An arginine on a helix near the N-terminus stood out in a binding site made largely of small and nonpolar residues. It belonged to the ubiquinol-cytochrome c reductase iron-sulfur subunit of Roseisolibacter sp. H3M3-2, the target of a 71-residue minibinder with four helices.

Target sequence: MPALPVLSPAPLTRRDFVGATTCSLVAAALAACGGGGGDGPAGPGGPTGGVGVTPTGATFANNVLTIPLDQNTELAAARGYQIVGSVGGQQVNVIVIRVGDGAFRAFSSICTHEGCTVGSFDGSRITCPCHGSQYDAGGAVVVGPATRALAEYRVAFDAAARTVAVTKG

Starting binder: SLLELFDYFRERNPGMPERTARSLRGMLLDMIRYLPDEERRDEVLRNTLEPKGERDPYYAAFYALFMRYIQ

Predicted starting complex, target first:
Amino acid sequence: MPALPVLSPAPLTRRDFVGATTCSLVAAALAACGGGGGDGPAGPGGPTGGVGVTPTGATFANNVLTIPLDQNTELAAARGYQIVGSVGGQQVNVIVIRVGDGAFRAFSSICTHEGCTVGSFDGSRITCPCHGSQYDAGGAVVVGPATRALAEYRVAFDAAARTVAVTKG
Amino acid sequence: SLLELFDYFRERNPGMPERTARSLRGMLLDMIRYLPDEERRDEVLRNTLEPKGERDPYYAAFYALFMRYIQ
Repeated sequence: MPALPVLSPAPLTRRDFVGATTCSLVAAALAACGGGGGDGPAGPGGPTGGVGVTPTGATFANNVLTIPLDQNTELAAARGYQIVGSVGGQQVNVIVIRVGDGAFRAFSSICTHEGCTVGSFDGSRITCPCHGSQYDAGGAVVVGPATRALAEYRVAFDAAARTVAVTKG
Repeated sequence: SLLELFDYFRERNPGMPERTARSLRGMLLDMIRYLPDEERRDEVLRNTLEPKGERDPYYAAFYALFMRYIQ
């Protein structure tokens, strides 16, 4: 009868690694890193998320957000975006990004890590300022600590009216 | 597994603040749960650890360990 495998304290790895080499770096480098950012969602005195705006001339009715581009040039610009907080007293919580000429996408502005509002889009990355999560232009996580994609909403661009309509429902 | 890698790291770094250890371990748990594809998870985790290591020496040390682990 074959003997059971001897359980050893073998390395816990997909690849060979040697623990001794990792301990020395931390001991030497502990000086003055200073604790960093906040540990969770923004609260009193902590790091704050992005700030949602009410786009000029926007409407939100029947779960459809409509933004007139002529009054919102920051969205209409190349690599433009807008984080929509509320419209007409209703919470919207949508980020709209421009991904091409006449092409827009829209996502929940609520970071999937701990519920902060995302803060910016630079043409390729949506960044949450609370803990540094980043999403690509399709809403997929690229940099954690977030792990889940932003919810995506339907977008219609009306070139004649020069409006972007986002349907949340 | 990444949790076994973290346990190895924590054992060798007893000076790591408890808050840092919990934050790092919690992030690894979330990565495992919500990013089950190993290659994608490794990519996201690399992108996450590298900039945090610029601000925290334990994240820097774990990043170095992690990069060897995935080779």

All structures and effects on binding described here were computed, and none was measured.

The arginine was the target's R14, and it formed salt bridges with E38 and D42 of the starting binder. Beside it, target F17 lay against binder L5, Y8 and Y69. A separate stretch of the target, from V141 to R148, held the binder's middle helices: M27, M31, Y34 and L35 rested on its P145, T147 and R148, while R40, N47 and T48 hydrogen-bonded to its backbone. Each mutant was compared with the reference, the best design up to that point, and replacements are named by binder position.

Y58P was computed to give much weaker binding. The tyrosine, in binder helix 4, had made no steady contact with the target, yet the mutant could not be placed with confidence. Proline lacks the backbone NH and restricts the chain's geometry, so the replacement may have distorted the start of the helix or removed internal packing.

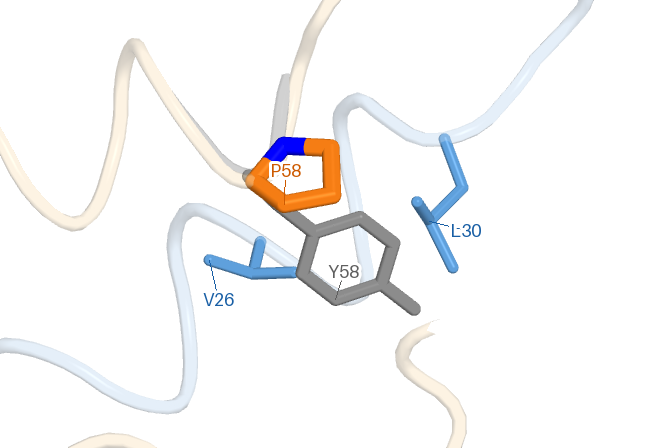
Y58P near target V26 and L30, with the old side chain in gray, the new one in orange and target residues in blue. Throughout, dashed lines are the polar contacts of just the one model drawn; the text follows the consensus of the predictions, so the two can differ.

Against the target, the L65E mutant was predicted to perform better than the reference. The leucine, also in helix 4, had lacked a lasting partner. The glutamate lay against target L7 and S8 and hydrogen-bonded to both the backbone and the side chain of S8. The pose shifted, bringing binder L5 onto target L12, binder R12 onto target S8 and binder V44 onto target V143. A carboxylate can accept hydrogen bonds where leucine cannot, and this probably helped secure the target's N-terminal loop. L65E was carried forward.

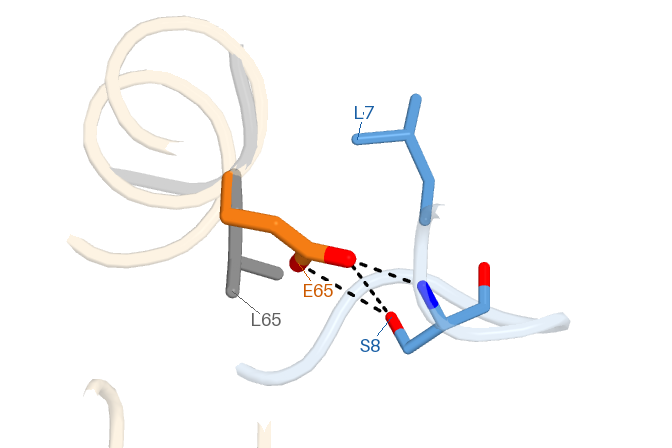
L65E with target L7 and S8.

The binder was next changed by G26R, and a large impairment of predicted binding followed. The glycine in helix 2 had no regular contact with the target, and the arginine mutant had no reliable pose. The contacts offered no explanation for the loss in this sequence background.

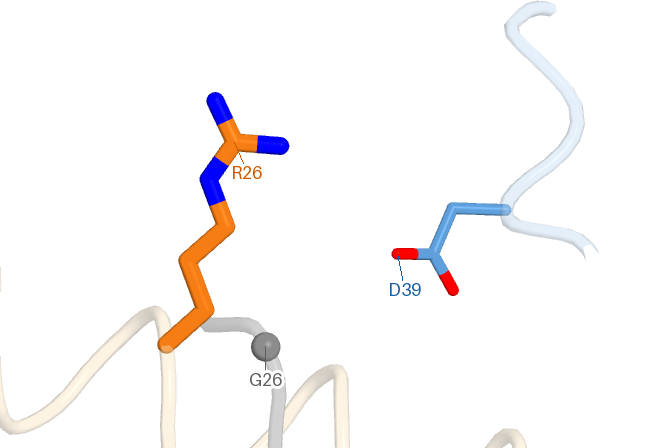
G26R with target D39.

For P51E, the calculation gave far weaker binding. The proline in binder helix 3 had not steadily touched the target, but without it the placement of the binder became uncertain. Its rigid ring may have shaped the chain just beyond N47 and T48, the binder residues bonded to the target's backbone.

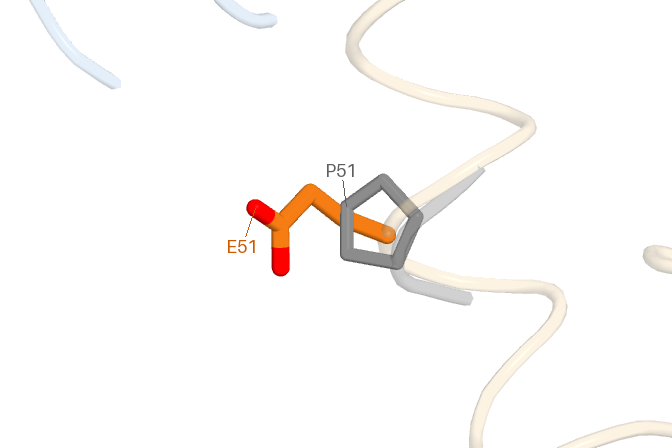
P51E, with no target residue close enough to be drawn.

The R25T mutant was expected to perform much worse than the reference. The arginine in binder helix 2 had only grazed target C33 and G34, and with threonine no convincing complex emerged. So light a contact hardly explained the result. Threonine's branched side chain, which is less suited to helices, may have contributed.

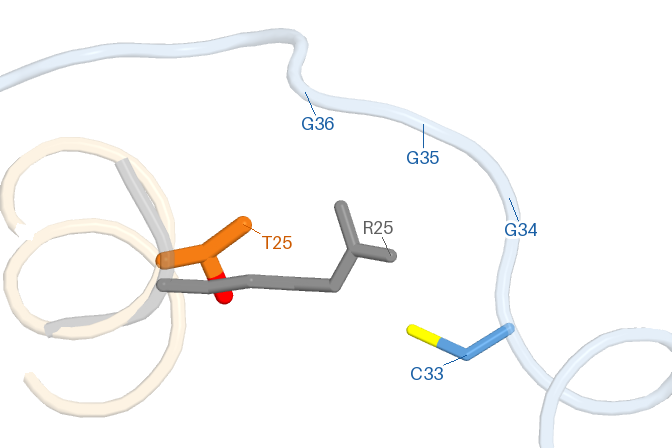
R25T beside target C33, G34, G35 and G36.

E4A and P51E were introduced together, and modelled binding was greatly impaired. In binder helix 1, alanine kept the contact that E4 had made with target F17, while E51 now reached target V143. The pose moved, however: binder V44 left target V142 and V143, and binder R68 lost its hydrogen bond to the backbone of target A10. Since P51E had already fared poorly alone, little could be concluded about E4A.

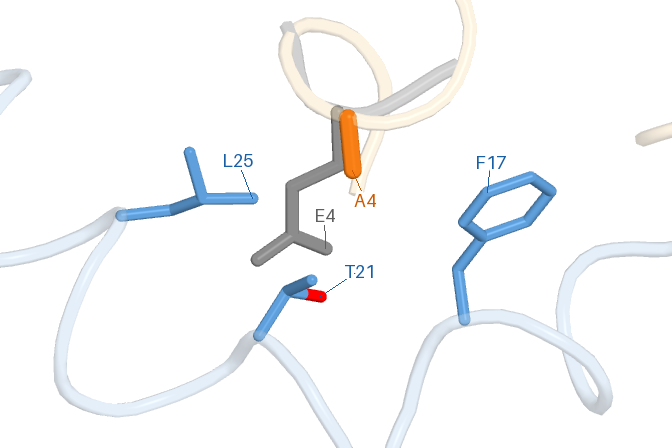
E4A with target F17, T21 and L25.

Much weaker binding was computed for S23I. The serine in binder helix 2 had rested on target A42, in a segment rich in glycine and proline, and the isoleucine mutant found no dependable position. A bulky, branched, nonpolar side chain may have been a poor match for that largely exposed backbone.

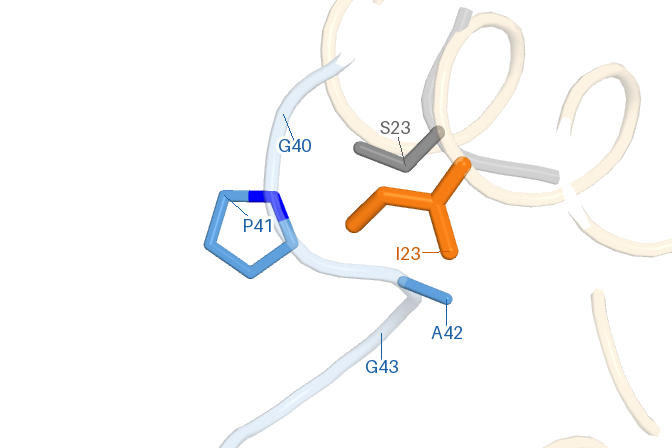
S23I beside target G40, P41, A42 and G43.

A mutant combining S23D and L29R was predicted to outperform the reference. Binder S23 had touched target A42, and binder L29 had brushed target G36, but neither new side chain made a steady contact. The interface therefore did not account for the gain, although the serine's contact was evidently dispensable. Charged residues may have suited this surface of helix 2 better. Neither replacement could be credited separately, and both joined L65E in the reference.

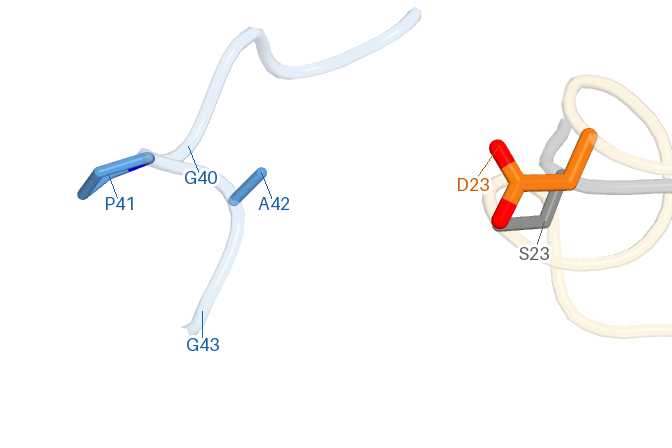
S23D beside target G40, P41, A42 and G43.

The binder then received L5F and Y69L, with a severe impairment of predicted binding. Binder L5 had packed against target L12 and F17. Binder Y69, near the end of helix 4, had covered target T13, R14 and F17 and shared a main-chain hydrogen bond with R14. The mutant yielded no trustworthy pose. Both replacements altered the packing around target F17, and this pair alone could not show which mattered.

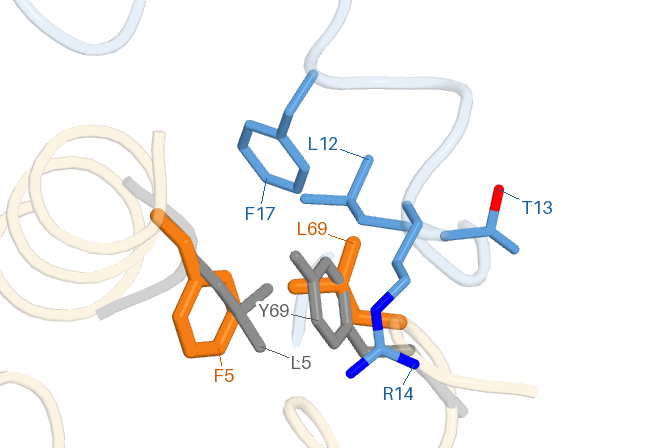
Y69L and L5F with target L12, T13, R14 and F17.

For L5A with D30T, computed binding was far weaker. Binder L5 had lain on target L12 and F17, and binder D30, in helix 2, on target T147. No confident arrangement remained. Alanine would offer much less nonpolar surface than leucine, and threonine would remove a charge while adding a branch close to the helix backbone. Either could have been responsible.

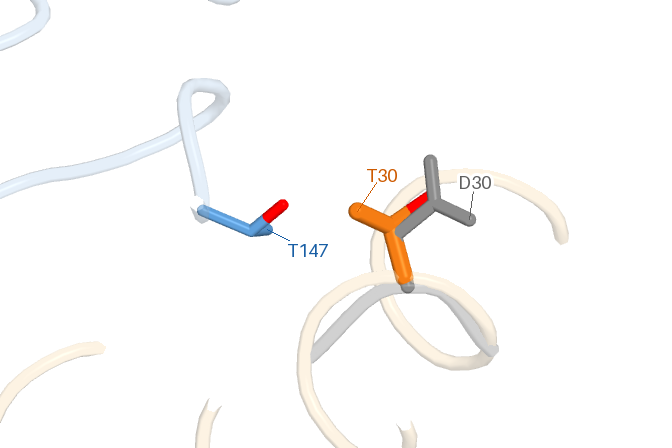
D30T with target T147.

Against the target, the N13K mutant was predicted to fall far short of the reference. The asparagine, in the loop after binder helix 1, had nestled against target P5 and V6 and hydrogen-bonded to the V6 backbone. With lysine, the binder had no well-defined placement. A short amide can both donate and accept hydrogen bonds at close range, a role the long, flexible lysine probably could not fill.

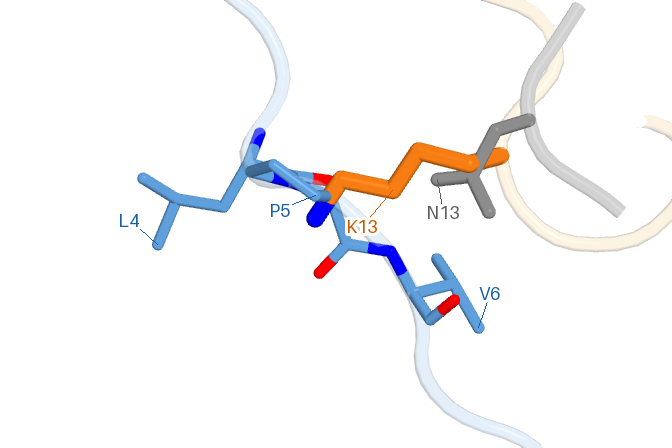
N13K with target L4, P5 and V6.

The replacement Y34E brought a large drop in modelled binding. Like the tyrosine, the glutamate in binder helix 2 touched target T147 and R148, while binder E4 lost a contact with target V26. An acid might have seemed a natural partner for the arginine, but no salt bridge appeared. The aromatic ring probably served better by giving both target residues a broad surface to rest on.

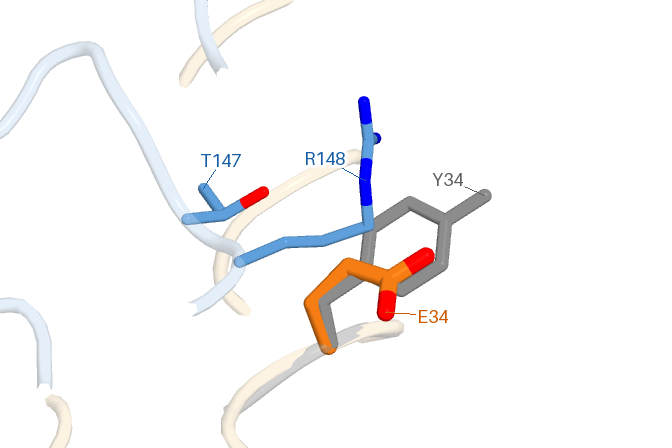
Y34E with target T147 and R148.

Y69L on its own was calculated to weaken binding greatly. The tyrosine's packing on target T13, R14 and F17 and its main-chain bond to R14 gave way to an uncertain pose. Leucine has the same backbone groups, which suggested that the ring had held them in position. This replacement was enough to account for the earlier result with L5F, leaving the effect of that phenylalanine unknown.

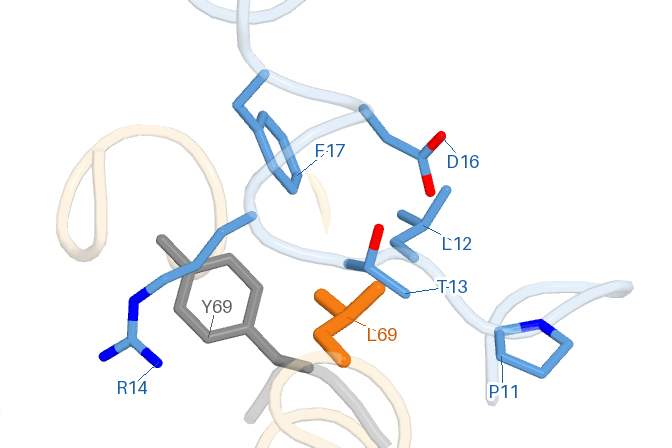
Y69L among target P11, L12, T13, R14, D16 and F17.

The R40V mutant was expected to bind far less well than the reference. The arginine in binder helix 3 had hydrogen-bonded to the backbone of target V141, and the valine mutant could not be docked reliably. Although the target residue was nonpolar, the interaction had been with its polar main chain, to which a valine side chain can offer no hydrogen bond.

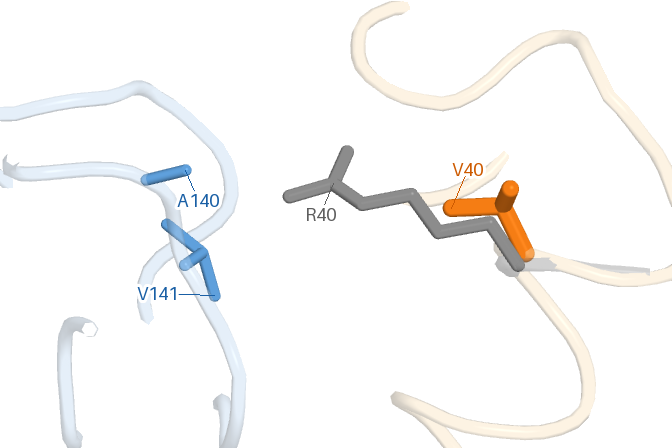
R40V with target A140 and V141.

G26R was made again, now in the binder carrying S23D and L29R, and predicted binding was enhanced. Where glycine had made no steady contact, the arginine lightly touched target E114, while binder E4 lost its contact with target V26. Attraction to the glutamate may have helped, though no salt bridge formed. Arginine also favors helices more than glycine does and could have paired with binder D23, a turn away. The contrast with the earlier attempt suggested a dependence on these neighbors. G26R was retained in the reference.

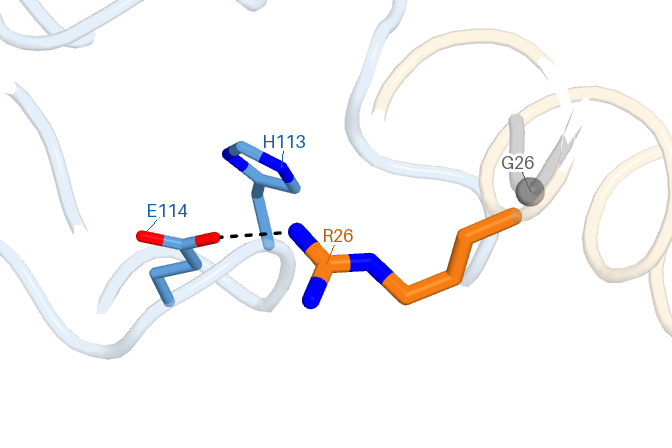
G26R with target H113 and E114.

Far weaker binding was computed for E18S together with A64M. In binder helix 2, the serine gave up the glutamate's faint contact with target G36 and G37. In helix 4, methionine lay on target L7, as alanine had. The pose shifted, and binder R40 lost its hydrogen bond to the backbone of target V141. The larger methionine may have displaced the binder, but its effect could not be separated from that of E18S.

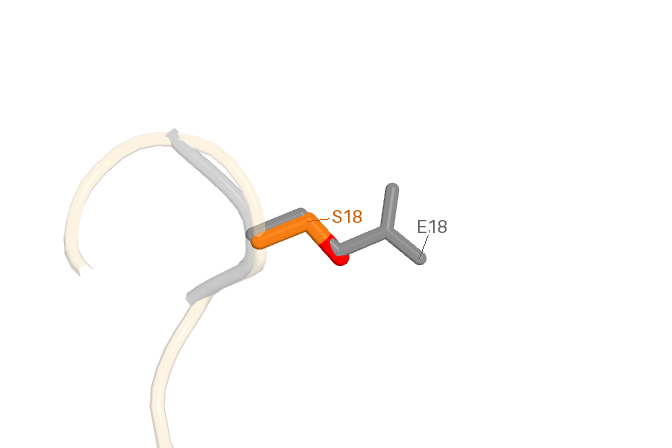
E18S, with no target residue close enough to be drawn.

A mutant bearing F9D and R40L was predicted to perform much worse than the reference. Binder F9, in helix 1, had only skimmed target V6, whereas binder R40 had bonded to the backbone of target V141. The model settled on no secure pose. Leucine, like valine before it, could not supply that bond, and aspartate may also have disturbed nonpolar packing within the binder. The two effects were not resolved.

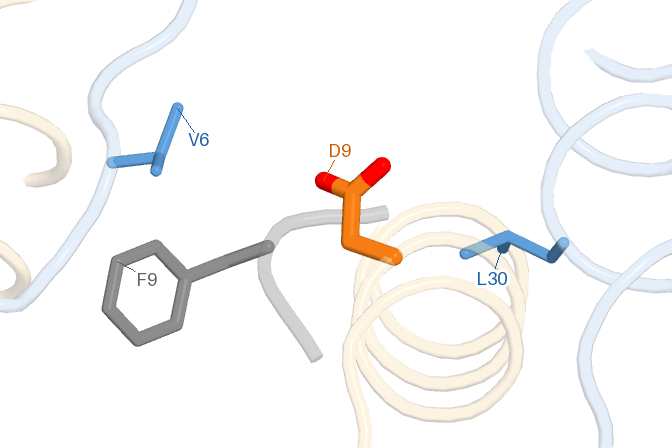
F9D with target V6 and L30.

The binder was altered by M27Q, and the predicted consequence was a large impairment. The glutamine in helix 2 still lay on target P145, as methionine had. The two side chains are similar in length, so the difference was probably chemical: a thioether suits the nonpolar ring of proline, whereas an amide must shed water there without gaining a hydrogen bond.

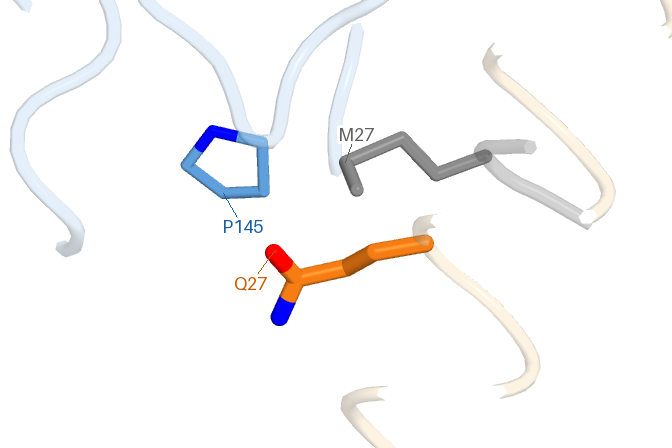
M27Q with target P145.

For F6Y, computed binding was much weaker. Neither ring in binder helix 1 made steady contact with the target. Elsewhere, binder Y8 gained a contact with target S8, and binder V44 lost one with target V143. These changes did not clearly explain so large an effect, though the added hydroxyl may have upset packing between the binder's helices.

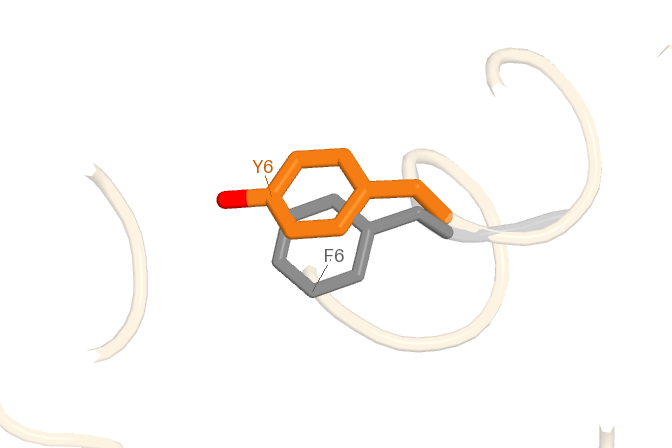
F6Y, with no target residue close enough to be drawn.

The best design overall carried S23D, G26R, L29R and L65E. It was predicted to bind far better than the starting binder, and its interface was modelled with confidence.

Final binder: SLLELFDYFRERNPGMPERTARDLRRMLRDMIRYLPDEERRDEVLRNTLEPKGERDPYYAAFYAEFMRYIQ

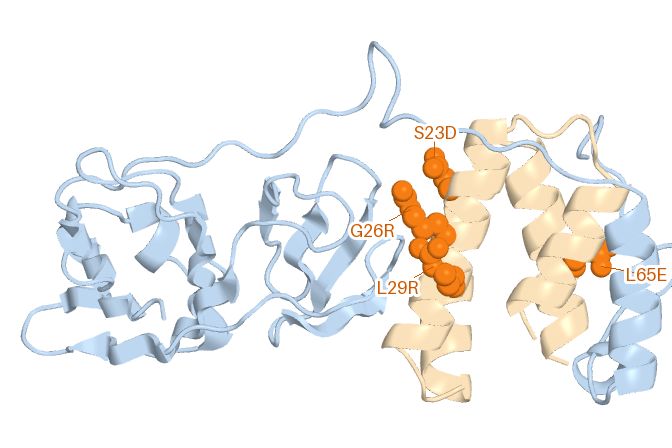
The final complex, with the target in pale blue, the binder in pale orange and the side chains that differ from the start as orange spheres.

The predictions favored a binder that gave the target's exposed backbone polar partners. Along the N-terminal loop, these were glutamate at binder position 65 for target S8 and a short amide at 13 for target V6, supported by binder R12 and R68. Along target V141 to G144, they favored arginine at binder position 40, accompanied by N47 and T48, whose bonds persisted but were never tested by replacement.

Elsewhere the predictions favored close packing: an aromatic ring at binder position 69 against target T13, R14 and F17, another at 34 against target T147 and R148, and nonpolar methionine at 27 against target P145. Binder L5 stayed on target L12 and F17, although it was varied only in combination. The untested binder acids E38 and D42 remained paired with target R14.

The changes to avoid, by these calculations, were nonpolar side chains at binder position 40, lysine at 13, leucine at 69, glutamate at 34, glutamine at 27 and isoleucine at 23. Little or no contact with the target did not make a position free to change, as binder F6, R25, P51 and Y58 showed. Charged residues at 23, 26 and 29 on helix 2 were favored as a group, with the arginine at 26 predicted to help only once the other two were in place.